Mutating an antibody Fv against a TopBP1 BRCT domain

The target was a BRCT domain of Xenopus laevis DNA topoisomerase 2-binding protein 1-A (TopBP1): IAEGAFSGWKVILNVDQTKEPGFKRLLQSGGAKVFAGHSSPLFKEASHLFADFSKLKPDEPRVNVAEAAAQGVNCLKPEYIADYLMKELPPPMNNYCL

The starting binder was an antibody Fv: VH: QVQLVQSGAEVKKPGASVKVSCKGSGYLFEFDAHHWVRQAPGQRLEWIGEISDVVDREYYNQKFKGRVTLTVDISASTAYMELSSLRSEDTAVYYCARQPLRRGSPRRLDVWGQGTLVTVSS VL: DVVMTQSPLSLPVTPGEPASISCRSSQSLLESNGKNLLNWYLQKPGQSPQLLIYGASNRFSGVPDRFSGSGSGTDFTLKISRVEAEDVGVYYCMQWLQRPPTFGQGTKVEIK

Folding the sequences together gives this model.
């Protein structure tokens, strides 16, 4: 992973619980800050929110994407992370919106 | 040295399943994507699917969706491809290959396993 | 799916002579960032494929500089400036603009 690839990212995750540690290791290895949890007070500080509701059990809590987006958080599908790494220019975020 | 080493040849009957393993070494296995490609005798290469465990994504060629399952075991640095409901036309050499997830690099499969022959016959 | 068409399908060559392989795609492989998502692979007899060229023109590490790739959009060329005995095998182009990535038919290069 390129050093500093995610520098300045402040990330909220709402992904499969068993996969969350891997996401965190990836993001942190590229210099991102990764928050614990996905509570609404984090939306003021966060730059990115990655969620995959299709991988959650029906009873697992889901972050309020509309509220986060209203506060300026980039709310994106996880594949944005991989595509961001592979490209010189950031991919268009509108192709990855939650 | 980056290497992918696959499990040995398999002979199966129609209707059975096969699971091929692909062990990676010399790189951070969990951070790269792994692909599966097959080649039937005398035919061109055909992409089966990819697994990008680091972002929890699997993609399948629609031709094989429903019959193929891709998984990884991070602790063993091993990718697996399972193909079910085998038919004689599934006879092929099956390859695994690595896609490095590196910023600024075009998509490519830079390291390939040695191949696993799967023969499906009555 | 994107259809990839190679020509010629068979290419007998004399050692030391140049060789040229054409690859045409059914749609442009130019990504919005200006990069062409076209790769070239060599499959030597009895071996797995090995990467030669990525991004249409970038040589992979360890690939001799007698190999060069060129082209853009729908038309791409792989050139071998001086063919050596070790260059025999089947050459494939592959597009990866979109899934599924797809391969050409292959060009079999062999020594006369």

All structures and effects on binding described here were computed, not measured, and may be mistaken. Binder residues are marked VH or VL, and numbering is sequential along each chain.

The site was largely helical, with a hydrophobic patch and several charged side chains. In CDR-H2, VH Val54 lay against target Leu26, and VH Val55 against target Phe23, Ile81 and Ala82. Salt bridges flanked them, joining VH Asp53 to target Lys19, VH Asp56 to target Lys55, and VH Arg57 to target Asp52 and Glu79. CDR-H1 met target Ile1, Arg25 and Leu26, CDR-H3 ran along target Tyr84 to Lys87, and CDR-L1 reached target Lys87 and Glu88. Each mutant was made from, and compared with, the best design so far, called the parent sequence.

Mutating VH Leu101 to Ala reduced predicted binding. This CDR-H3 leucine had rested against target Met86. The mutant could not be placed reliably on the target, but alanine was probably too short to preserve that hydrophobic contact.

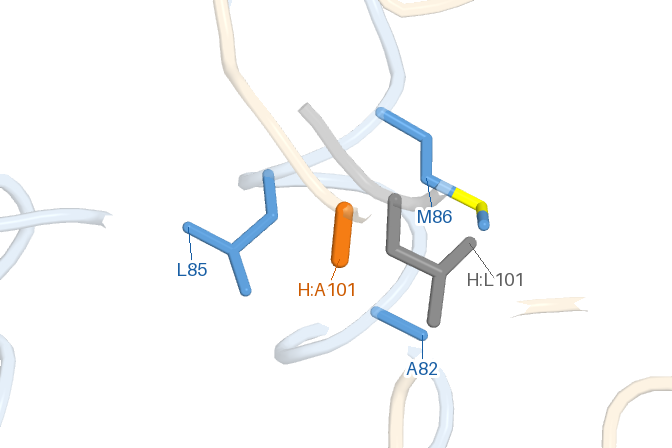
VH Leu101 to Ala, with the old side chain in gray, the new one in orange, and target Ala82, Leu85 and Met86 in blue. The close-ups each come from a single predicted structure, whose polar contacts are dashed; the text counts only contacts that most of the models share.

VH Arg57 to Val, together with VH Glu58 to Ile, reduced predicted binding. Besides forming its salt bridges, the arginine had lain along target Pro78 and Glu79, whereas the glutamate only grazed target Lys55. The mutant's binding mode was uncertain. Lost charge pairing was a plausible cause, although this mutant could not separate the two mutations.

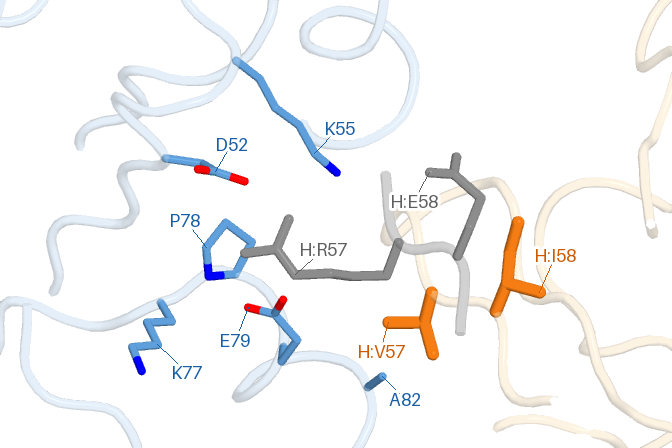
VH Arg57 to Val and VH Glu58 to Ile, with target Asp52, Lys55, Pro78 and Glu79.

With VL Asn33 changed to Asp, predicted binding improved. The asparagine, in CDR-L1, had made no stable contact, and the aspartate only brushed target Leu89, so the contacts did not explain the gain. This mutant became the parent sequence.

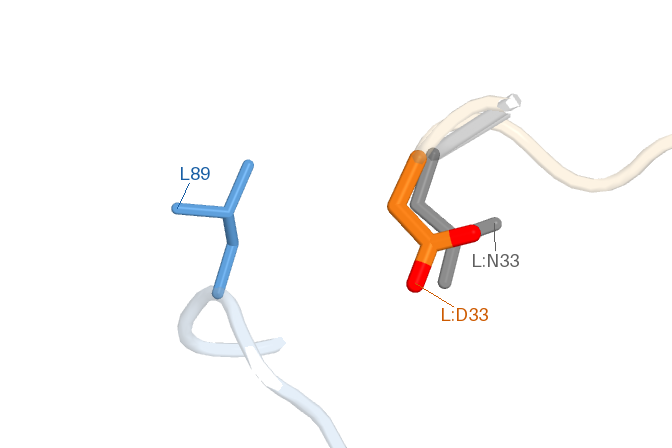
VL Asn33 to Asp, with target Leu89.

Combining VH Leu101 to Phe with VH Arg103 to Ser greatly reduced predicted binding. In the parent sequence, the leucine touched target Met86 and the arginine's backbone was hydrogen-bonded to that of target Leu85. No dependable model of the new complex emerged. The rigid ring may have fitted poorly, or serine may have altered the loop's shape.

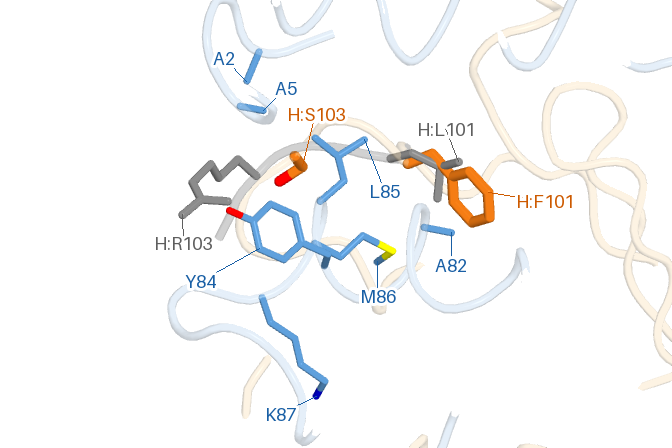
VH Leu101 to Phe and VH Arg103 to Ser, overlaid on the parent pose, with target Tyr84, Leu85, Met86 and Lys87.

VH Val55 to Asp caused a large reduction in predicted binding. Valine had sat among target Phe23, Ile81 and Ala82. Although the mutant's position was unresolved, a carboxylate in that spot would have to shed water with no charged partner in return, which likely explained the loss.

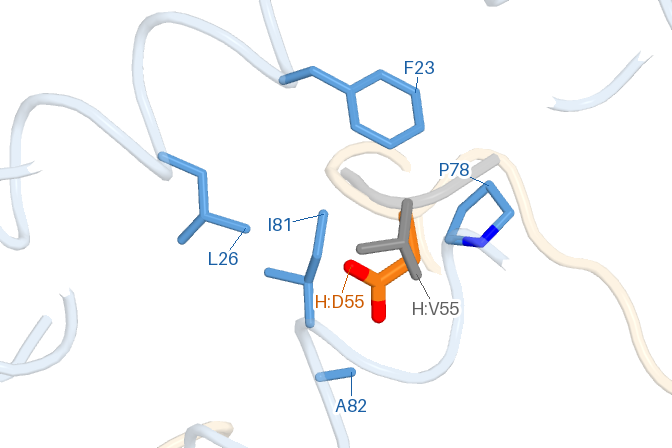
VH Val55 to Asp, overlaid on the parent pose, with target Phe23, Ile81 and Ala82.

When VH Arg102 was mutated to Met, predicted binding was sharply reduced. This CDR-H3 arginine had only skimmed target Leu85 and Met86, and the mutant gave no trustworthy complex. Such light contacts did not account for so large an effect.

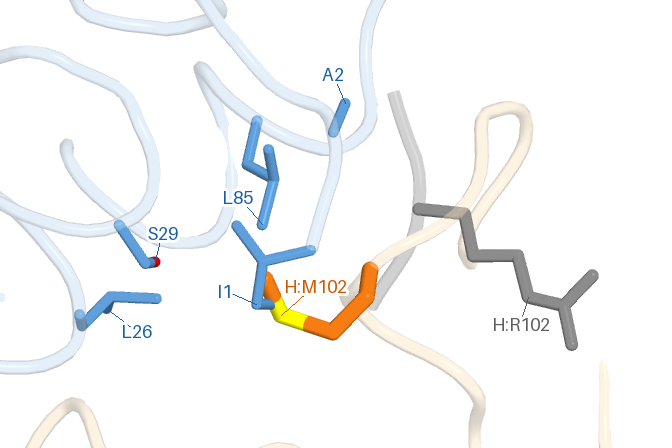
VH Arg102 to Met, overlaid on the parent pose, with target Ile1, Leu26, Ser29 and Leu85.

The pairing of VH Val54 to Asp with VH Arg107 to Thr strongly reduced predicted binding. The valine had leaned on target Leu26, while the arginine, in CDR-H3, had marginal contact with target Asp83 and Met86. A charge beside leucine may have been costly, but the mutant's placement was uncertain and neither mutation was tested alone.

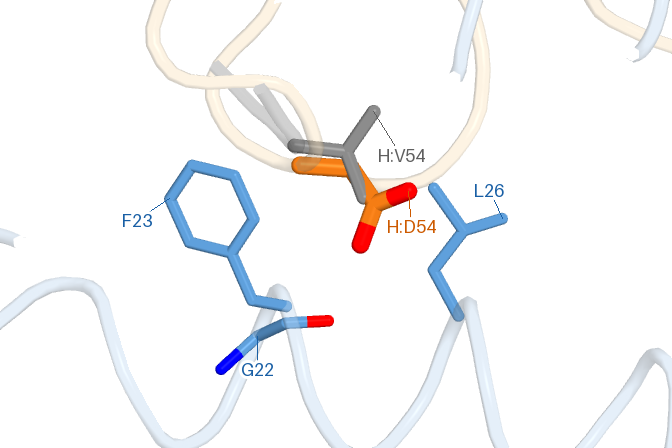
VH Val54 to Asp, overlaid on the parent pose, with target Gly22, Phe23 and Leu26.

Replacing VH Glu30 with Gln greatly reduced predicted binding. The glutamate, in CDR-H1, had formed a salt bridge with target Arg25. The new contacts could not be established, but glutamine has nearly the same shape without the charge, which suggested that the charge was what mattered.

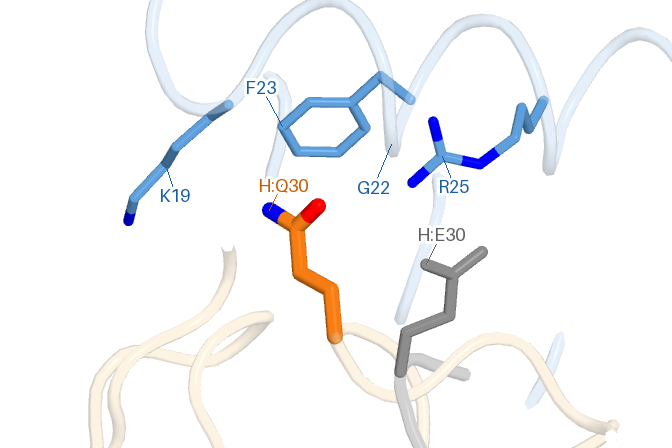
VH Glu30 to Gln, with target Lys19, Gly22, Phe23 and Arg25.

VH Val55 to Ile improved predicted binding. Isoleucine kept the contact with target Phe23, though not those with Ile81 and Ala82, and VH Tyr59 gained a hydrogen bond to target Glu79. Unlike aspartate, it preserved the hydrophobic character of the position, and its extra carbon may have reseated the loop. The mutation joined VL Asp33 in the parent sequence.

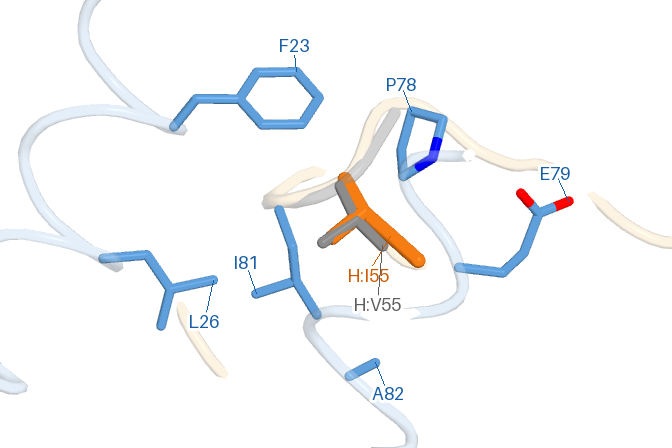
VH Val55 to Ile, with target Phe23, Glu79, Ile81 and Ala82.

Introducing VH Ala33 to Val along with VH Ser52 to Leu greatly improved predicted binding. Neither original residue had held a steady contact. Afterwards the valine, in CDR-H1, still had none, and the leucine, in CDR-H2, just reached target Ala82. The larger changes were nearby: VH Phe31 gained contact with target Ser29, and VH Val54 gained contact with target Gly22 and a backbone hydrogen bond to target Phe23, while the VH Tyr59 hydrogen bond disappeared. The bulkier side chains may therefore have worked indirectly, by shaping the loops. Their separate shares were unknown, and both entered the parent sequence.

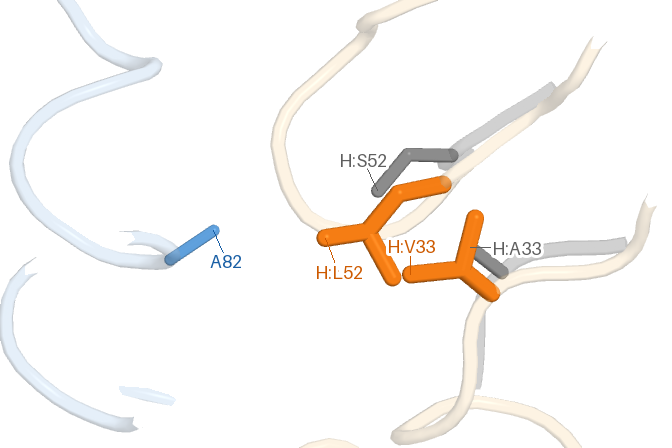
VH Ala33 to Val and VH Ser52 to Leu, with target Ala82.

After VH Val54 was changed to Ile, predicted binding was much reduced. Valine had fitted against target Gly22 and Leu26, with its backbone bonded to target Phe23. The mutant found no reliable binding position. Because glycine allows a very close approach, there may have been no room for an extra carbon, even though the same mutation had helped one position along.

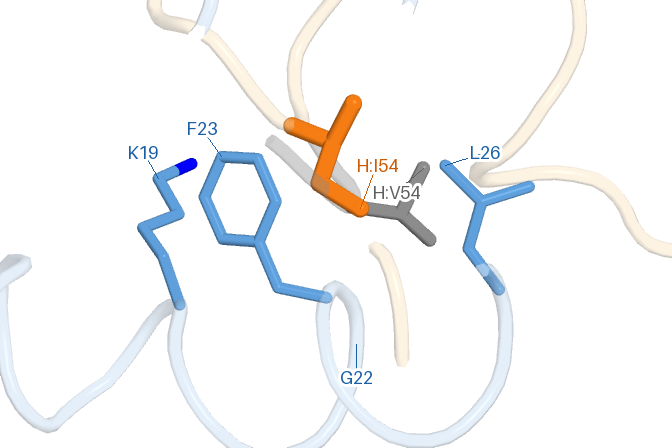
VH Val54 to Ile, with target Lys19, Gly22, Phe23 and Leu26.

VH Asp56 to Glu sharply reduced predicted binding. Aspartate had nestled against target Lys19, Phe23 and Lys55, despite the like charges of target Asp16 and Asp52 nearby. Glutamate kept the Lys55 salt bridge and the Lys19 contact but lost the other packing. VH Arg57 also lost its hold on target Asp52 and Pro78, although VH Leu101 gained contact with target Ile1. With the charge conserved, the added length had probably disturbed the local fit.

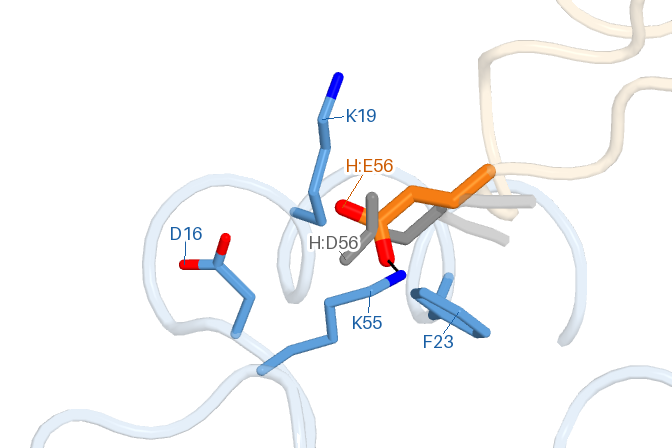
VH Asp56 to Glu, with target Asp16, Lys19, Phe23 and Lys55.

VH Leu101 to Ala, made this time in the updated parent sequence, greatly reduced predicted binding. Leucine now lay against both target Leu85 and Met86, whereas alanine only grazed target Ile1 and Leu85. VH Val33 and Gln99 picked up contact with target Met86, and the backbone hydrogen bond of VH Gly104 shifted from target Met86 to Lys87. These adjustments apparently could not replace the leucine's packing.

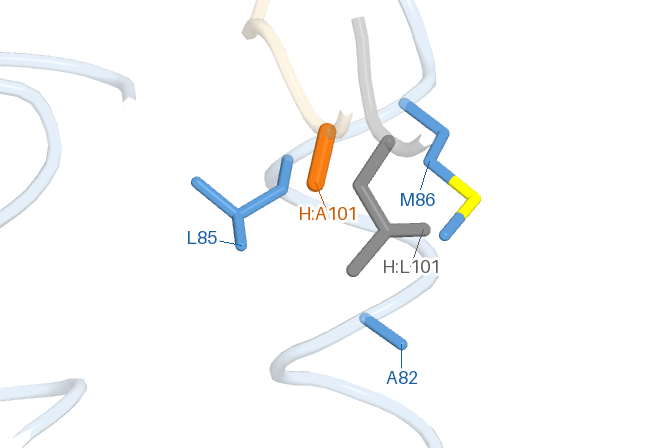
VH Leu101 to Ala, with target Ala82, Leu85 and Met86.

On its own, VH Arg57 to Val reduced predicted binding. Valine still touched target Pro78 and Glu79 but could form no salt bridges. Among the shifts elsewhere, VH Ile55 reached target Leu26 and VH Tyr59 reached target Glu79, while VH Asp56 lost contact with target Phe23. The result suggested that packing supplied only part of the arginine's contribution.

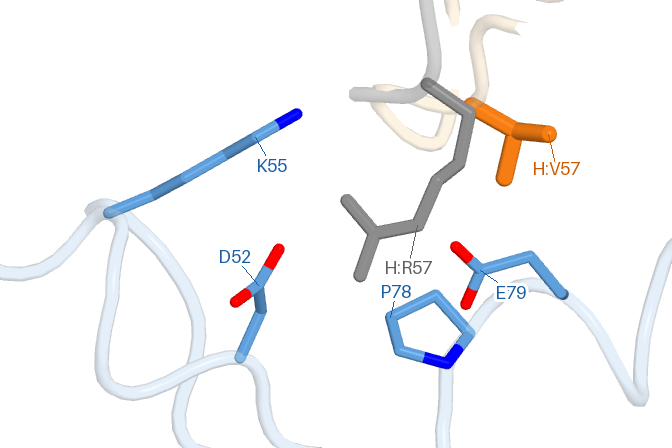
VH Arg57 to Val, with target Asp52, Lys55, Pro78 and Glu79.

For VH Gly104 to Met, predicted binding was reduced. Methionine kept this CDR-H3 position's backbone hydrogen bond to target Met86, added one to target Leu85 and lay against target Glu88. However, VH Arg103 lost its own backbone bond to Leu85. The loop may have depended on glycine's flexibility more than it benefited from the new contacts.

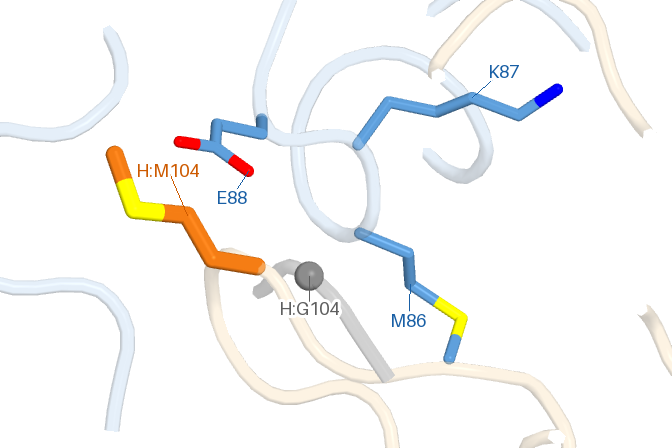
VH Gly104 to Met, with target Met86, Lys87 and Glu88.

Changing VH Arg57 to Ile reduced predicted binding. Isoleucine stayed against target Glu79, but the salt bridges and the contact with target Pro78 were gone. As with valine, VH Ile55 gained contact with target Leu26 and VH Asp56 gained a hydrogen bond to target Lys55, seemingly too little to offset the missing charge.

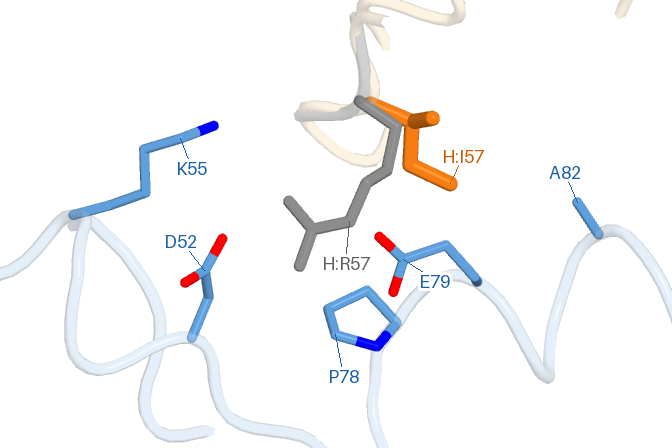
VH Arg57 to Ile, with target Asp52, Lys55, Pro78 and Glu79.

VH Arg57 to Asn brought a large reduction in predicted binding. Asparagine made only glancing contact with target Glu79 and Ala82. VH Asp56 also came away from target Phe23, and VH Ser105 lost its backbone bond to target Met86. Asparagine probably cost more than valine or isoleucine because it gave up the packing as well as the charge.

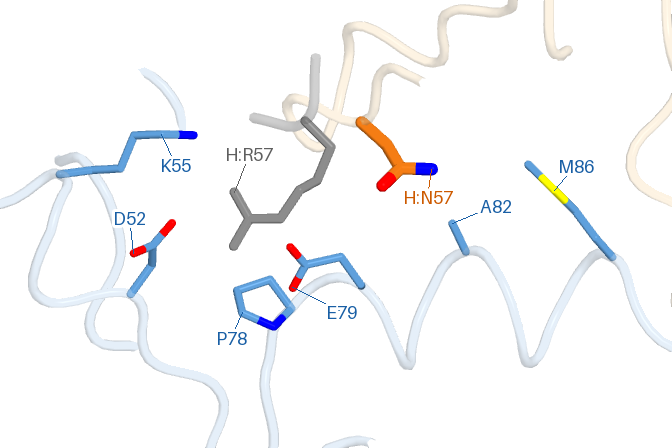
VH Arg57 to Asn, with target Asp52, Pro78, Glu79 and Ala82.

The best design carried VL Asn33 to Asp, VH Ala33 to Val, VH Ser52 to Leu and VH Val55 to Ile. Its interface was modelled with confidence, and its predicted binding was greatly improved over the start.

Its sequence was: VH: QVQLVQSGAEVKKPGASVKVSCKGSGYLFEFDVHHWVRQAPGQRLEWIGEILDVIDREYYNQKFKGRVTLTVDISASTAYMELSSLRSEDTAVYYCARQPLRRGSPRRLDVWGQGTLVTVSS VL: DVVMTQSPLSLPVTPGEPASISCRSSQSLLESDGKNLLNWYLQKPGQSPQLLIYGASNRFSGVPDRFSGSGSGTDFTLKISRVEAEDVGVYYCMQWLQRPPTFGQGTKVEIK

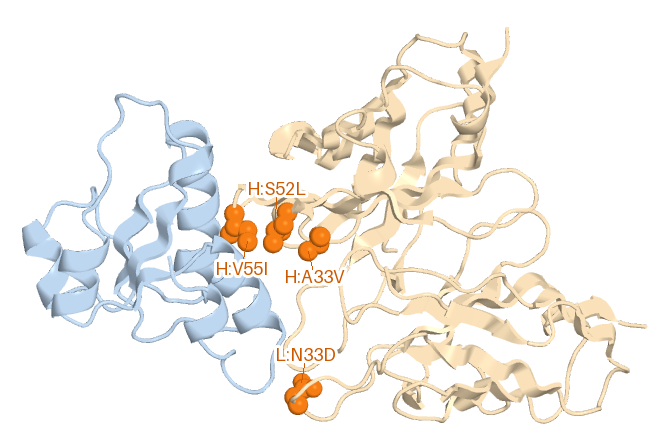
The whole final complex, with the target in pale blue, the binder in pale orange and the side chains that differ from the start as orange spheres.

Against this target, the predictions favored a closely fitted hydrophobic center in CDR-H2, with valine at VH 54 against target Gly22 and Leu26, and isoleucine at VH 55 against target Phe23. Valine at VH 33 and leucine at VH 52 were favored as a pair, perhaps as support for the loops. Around the center, the preference was for complementary charges: VH Glu30 for target Arg25, the short VH Asp56 for target Lys55, and VH Arg57 for target Asp52 and Glu79. Further modelled salt bridges, not tested individually, joined VH Asp53, VH Arg107 and VL Glu31 to target Lys19, Asp83 and Lys87, respectively. CDR-H3 did best with leucine at VH 101 against target Leu85 and Met86, and with glycine at VH 104, within the stretch whose backbone bonded to those residues. VH Arg102 and VL Asp33 were also preferred despite little direct contact.

The predictions disfavored a negative charge at VH 55, neutral replacements at VH 30, 57 or 102, a truncated side chain at VH 101, and extra bulk at VH 54, 56 or 104. At VH 54 and 56, even one added carbon was enough to reduce predicted binding greatly.